The starting design is an 85-residue minibinder that rests its second and third helices against wall-associated receptor kinase-like 2 from Caryophyllales, with its tail running along a target strand.

The target sequence, possibly one domain of the protein: MGQNQVKNKNKNKNKNKNRPMFESKEEYFIKNGGILLEKQIALSQGQHKGAGQLKIFSSREIEQVTENYNPGLIVGSSMRTTIYKATLEGRIVAIKCPLQLEPEPDIELIDLFLTEASTSLVMNHYNMVKLYGCCLETFIPILVYEFLSSGGLFQCLHDNVASSKCIKWEDRLRVATDIAYALSYMHNALLKPLVHRDVRSLSVLLDDSLRGKLANFGYSVSITPGETPQRFPVEGTPGYIDPEYVETQEVTDKCDVYSFGVFMLELLTRRQPLEMARDGPDLVDVFVSAVEKNCMMEIIDSEVLGEASRDEIQRVAQLALLCVAKKGAERPTMIDVVGELWNIQGRDKK

The starting binder: SIAEEIYKALIEIIDIQIKILEKKQRKIKDKDSLESWFNRERIKSLKEFKKILKKFYRKYKGSKPLMIYIRLAVSRFLEDQFFVQ

All structures here are predicted, and each mutation's effect is inferred from a model's view of the interface, not measured.

The binder's second helix lies against target Leu274 and nearby acidic residues. Its third helix covers the target loop from Val234 to Pro238, and its tail pairs backbones with target Val75 and Ser77. Each step mutates the parent sequence, meaning the best binder so far.

What happens when binder Leu78 goes to Trp and Asp80 to Phe? Computed binding drops sharply. Trp78 lies against target Met79 and Arg80 but loses the backbone hydrogen bonds that leucine made there. Phe80 reaches target Phe154 and gives up the salt bridge to target Arg200. The added hydrophobic bulk seems a poor trade for these polar links, though either mutation could be responsible.

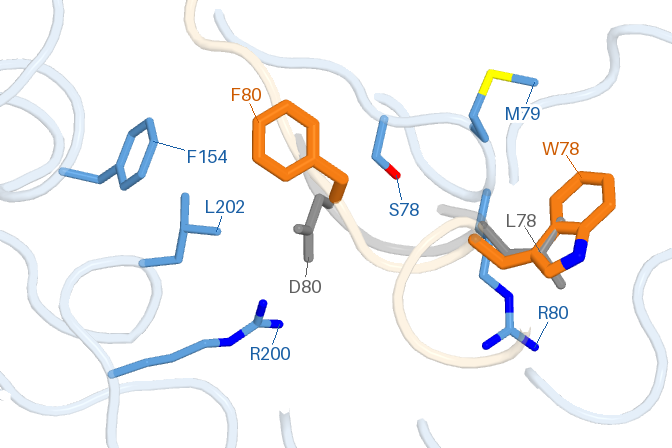
Leu78 to Trp and Asp80 to Phe near target Met79, Arg80, Phe154 and Arg200, with old side chains gray, new ones orange and target residues blue. Dashes in these pictures mark polar contacts in a single prediction; the text goes by what most predictions agree on, which may be fewer bonds.

How does the binder fare with Ile68 to Pro and Val84 to Ile? It is far less likely to bind, by the model. Ile68 sat against target Val234 and Val246, whereas proline only grazes the latter. Ile84 keeps its backbone pairing with target Val75. Proline lacks the amide hydrogen a helix uses, so it may disturb the third helix.

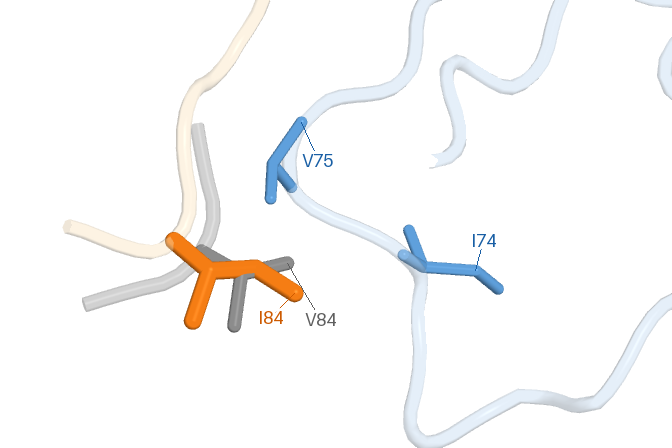
Val84 to Ile beside target Ile74 and Val75.

What about Leu34 to Met with Tyr69 to Asn? Computed binding goes down. Met34 meets target Pro71 as leucine did, but Asn69 exchanges the ring's contacts with target Pro238 and Val246 for a faint touch on the proline. A small polar side chain may suit this hydrophobic patch poorly.

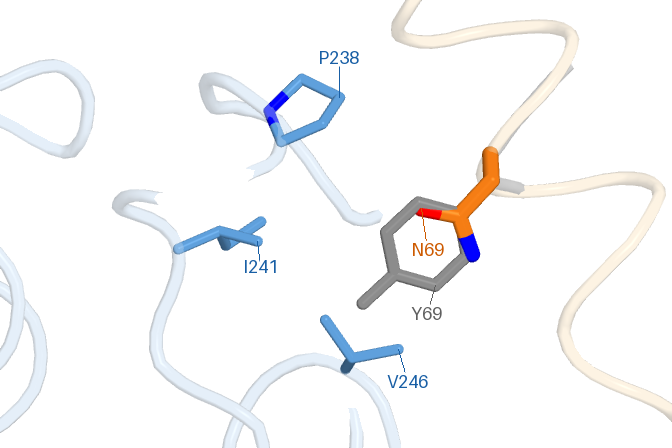
Tyr69 to Asn near target Pro238, Ile241 and Val246.

What follows from Leu78 to Met and Asp80 to Asn? The model makes this variant less likely to bind. Met78 retains the backbone bond to target Met79 but loses those to target Ser78 and Arg80. Asn80 still hydrogen-bonds to target Arg200, without the charge needed for a salt bridge. Either loss could matter.

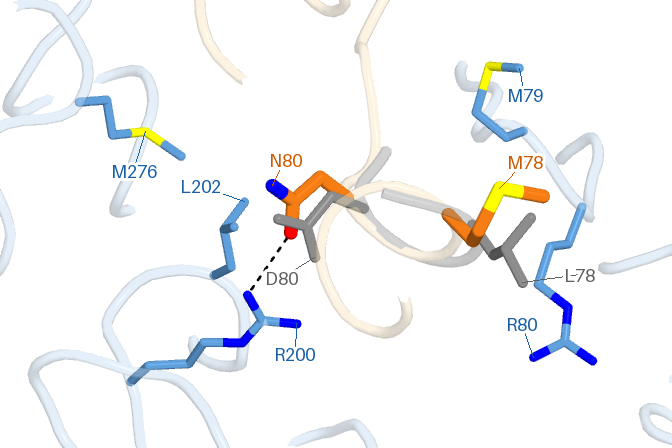
Leu78 to Met and Asp80 to Asn near target Met79, Arg80, Arg200 and Leu202.

Where do Arg58 to Ala and Arg76 to Phe lead? Computed binding falls a long way. Ala58 abandons the salt bridge to target Asp279. Phe76 removes a positive charge from beside target Arg200 and reaches target Leu274, but cannot hydrogen-bond to the backbone of target Gly236. Any relief from repulsion appears to be outweighed by lost polar contacts or the ring's bulk.

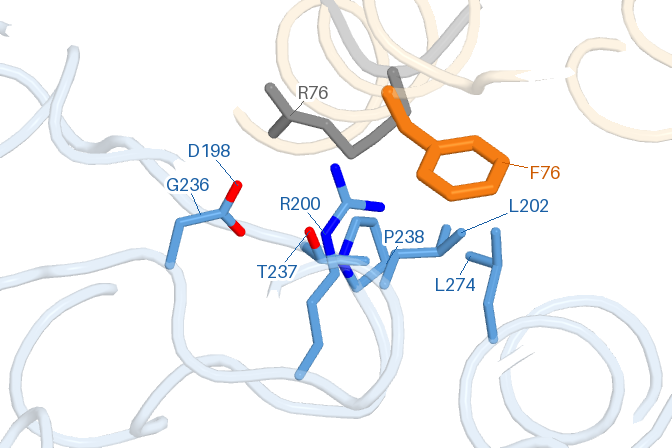
Arg76 to Phe among target Arg200, Gly236, Thr237 and Leu274.

What do Lys55 to Tyr and Gln81 to Ile do? Computed binding goes up, and both mutations enter the parent sequence. Tyr55 stays against target Leu274, surrendering lysine's bonds to target Gly280 and Asp282. Ile81 replaces hydrogen bonds with close packing against target Ser77, Thr81 and Ile83, a strand surface that plausibly suits a branched hydrophobic residue. Binder Phe82 also shifts from target Met79 to target Phe154, Gln155 and Leu202. Neither mutation can take the credit alone.

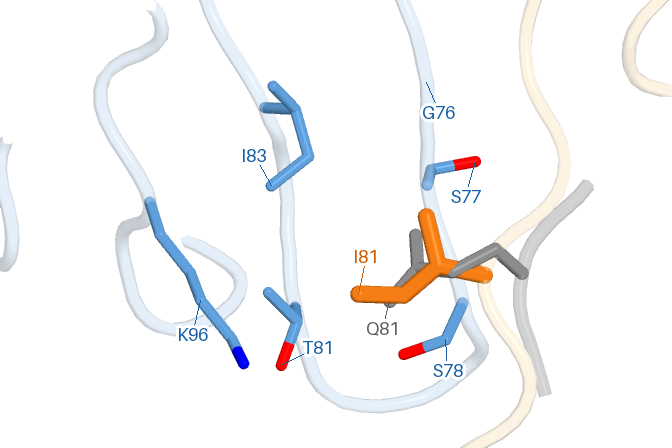
Gln81 to Ile beside target Ser77, Thr81 and Ile83.

How does this new parent respond to Arg42 to Lys and Arg76 to Ser? Computed binding is about the same, so neither is kept. Lys42 sits more firmly on target Met79. Ser76 loses the bond to target Gly236 but also removes the like charge near target Arg200. These effects may cancel, and arginine seems dispensable here.

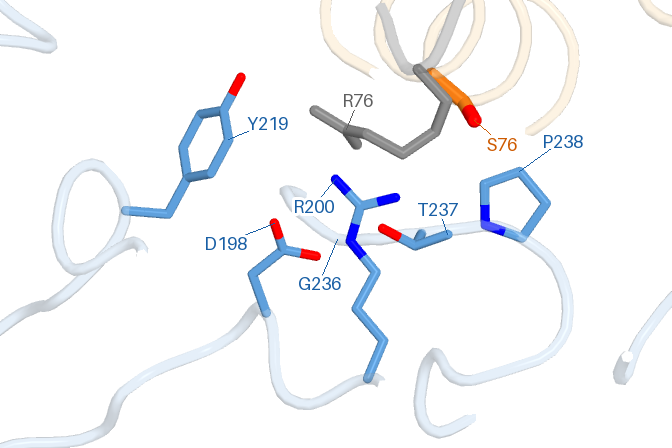
Arg76 to Ser near target Arg200, Gly236, Thr237 and Pro238.

And if Arg42 to Lys comes with Asp80 to Gln? By the model, binding becomes less likely. Lys42 again meets target Met79, while Gln80 loses the salt bridge to target Arg200 and makes only glancing contacts. Since the previous step tolerated Lys42, the missing aspartate is the likelier cause.

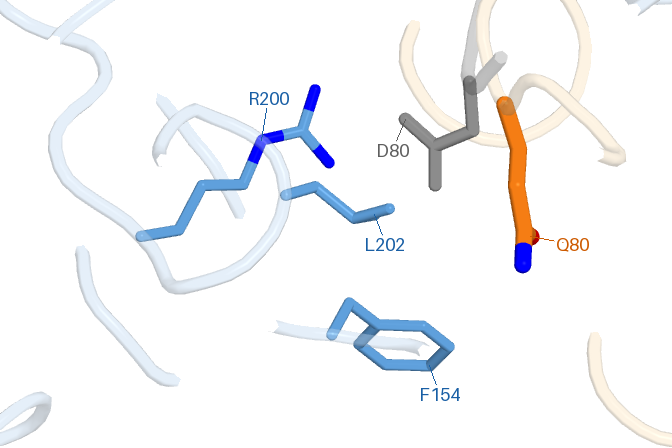
Asp80 to Gln near target Phe154, Arg200 and Leu202.

What comes of Tyr69 to Leu and Phe77 to Leu? The design is about as likely to bind, by the model, and the parent sequence stands. Leu77 takes over the ring's contact with target Met79. Leu69 loses target Val246 and only brushes target Pro238, much as asparagine did. Those lost contacts alone therefore do not explain the earlier drop; leucine's hydrophobicity or greater preference for helices may count.

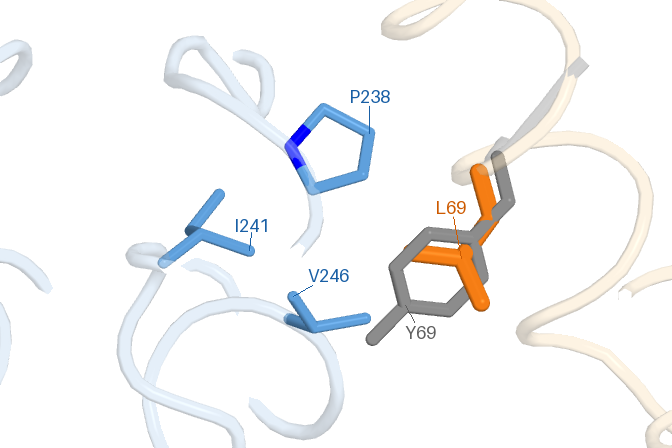
Tyr69 to Leu near target Pro238, Ile241 and Val246.

What is the effect of Tyr55 to Phe with Phe83 to Gln? Computed binding declines. Phe55 remains on target Leu274 without the hydroxyl. Binder Phe83 lay against target Ile83 and Leu205, with a backbone hydrogen bond to target Gln155; glutamine simply rests against that last residue. Uncovering the hydrophobic pair is a plausible cost, though the hydroxyl may matter too.

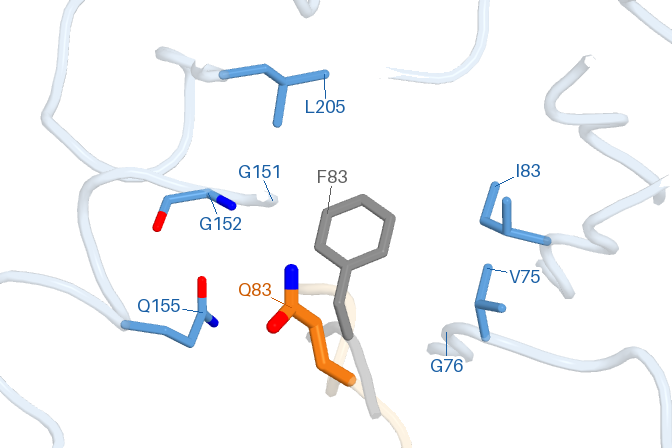
Binder Phe83 to Gln near target Ile83, Gln155 and Leu205.

What if Tyr55 to Phe is paired with Phe82 to Trp? This design is much less likely to bind, by the model. Phe55 again holds target Leu274. Trp82 keeps the backbone bond to target Ser77 and the contact with target Phe154, but loses target Gln155 and Leu202. With Phe55 common to both steps, the steeper fall suggests that the larger ring fits poorly.

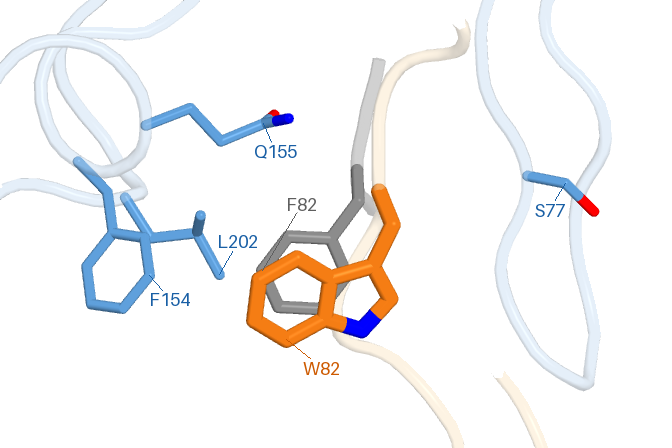
Phe82 to Trp among target Ser77, Phe154, Gln155 and Leu202.

How do Lys51 to Asp and Phe56 to Leu play out? The binder is more likely to bind, by the model, and both join the parent sequence. Lys51 had no lasting partner, whereas Asp51 lies against target Arg278, whose positive charge should favor an acid. Leu56 keeps target Pro238 and releases target Leu274. Nearby, binder Arg58 gains a hydrogen bond to the backbone of target Arg278, and binder Lys59 regains its salt bridge to target Asp282. Better charge matching may contribute, but the mutations are not tested separately.

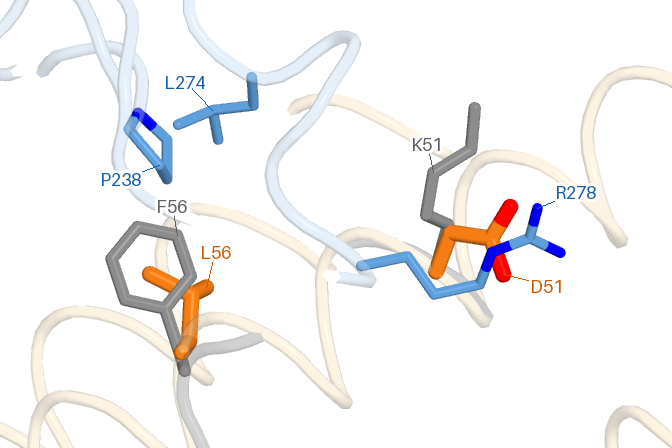
Lys51 to Asp and Phe56 to Leu near target Pro238, Leu274 and Arg278.

What do Leu72 to Met and Ala73 to Gly bring? Computed binding goes down. Met72 stays on the same loop, exchanging target Glu235 for target Ile241, and Gly73 skims target Pro238 as alanine did. Binder Ile52, Ile68 and Ser75 also lose contacts. Both replacements are more flexible, which may loosen the third helix.

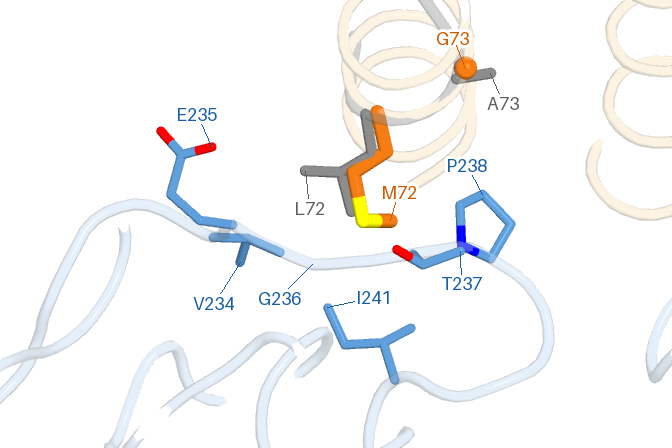
Leu72 to Met and Ala73 to Gly near target Val234, Glu235, Pro238 and Ile241.

How about Gln25 to Glu and Pro65 to Leu? Computed binding holds roughly level, and neither is carried forward. Binder position 25, in the first helix, makes no stable target contact with either side chain. Leu65 only grazes target Val246, as proline did, along with target Glu247. Both positions seem peripheral.

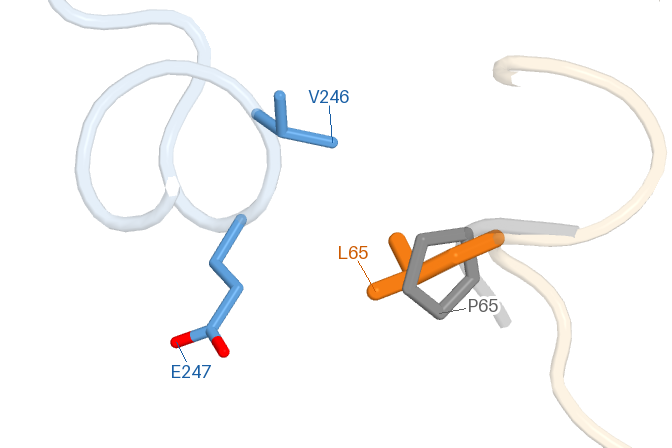
Pro65 to Leu beside target Val246 and Glu247.

What happens with Trp37 to His and Tyr69 to Pro? Binding becomes far less likely, by the model. His37 loses tryptophan's light touch on target Ser77. Pro69 scarcely reaches target Pro238, and both it and binder Ile68 come away from target Val246. Leucine was tolerated at position 69 with similarly sparse contacts, so helix distortion is a reasonable inference, though His37 may contribute.

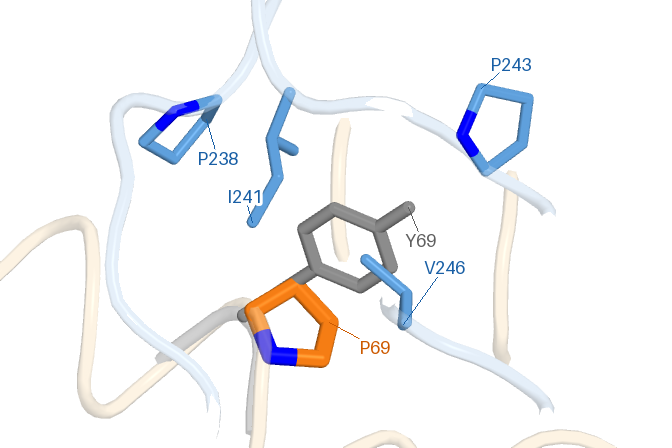
Tyr69 to Pro near target Pro238, Ile241, Pro243 and Val246.

The best design overall carries Lys51 to Asp, Lys55 to Tyr, Phe56 to Leu and Gln81 to Ile. By the model, it is more likely to bind than the starting design, and its interface is predicted with confidence.

Its sequence: SIAEEIYKALIEIIDIQIKILEKKQRKIKDKDSLESWFNRERIKSLKEFKDILKYLYRKYKGSKPLMIYIRLAVSRFLEDIFFVQ

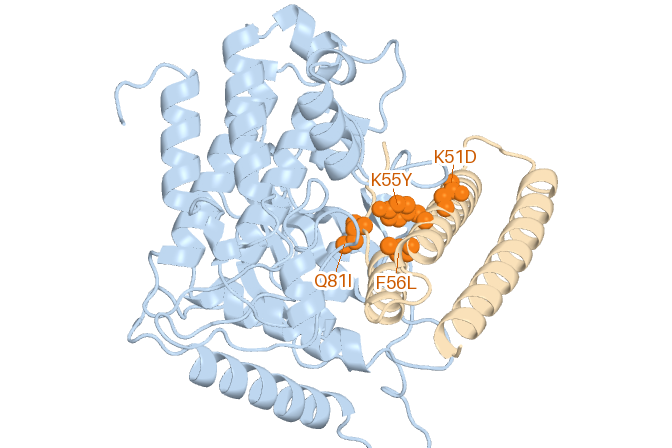
The final complex, with the target pale blue, the binder pale orange and the side chains that differ from the start as orange spheres.

For this target, the predictions favor a binder whose backbone, at positions 78, 82 and 84, pairs with the target stretch from Val75 to Arg80. In the tail, they favor Asp80 opposite target Arg200, since every variant replacing it does worse, followed by hydrophobic Ile81, Phe82 and Phe83. In the second helix, they favor Tyr55 and Leu56 over target Leu274 and Pro238, flanked by matching charges: Asp51 near target Arg278, and Lys59 near target Asp282 and Asp285. In the third, they favor helix-compatible hydrophobic residues at 68, 69 and 72, facing target Val234, Pro238 and Val246.

The predictions tolerate leucine at binder positions 69 and 77 and serine at 76. They weigh against proline or glycine within the third helix, tryptophan at 78 or 82, phenylalanine at 55 or 76, and glutamine at 83. Because the mutations come in pairs, each single-position preference remains an inference.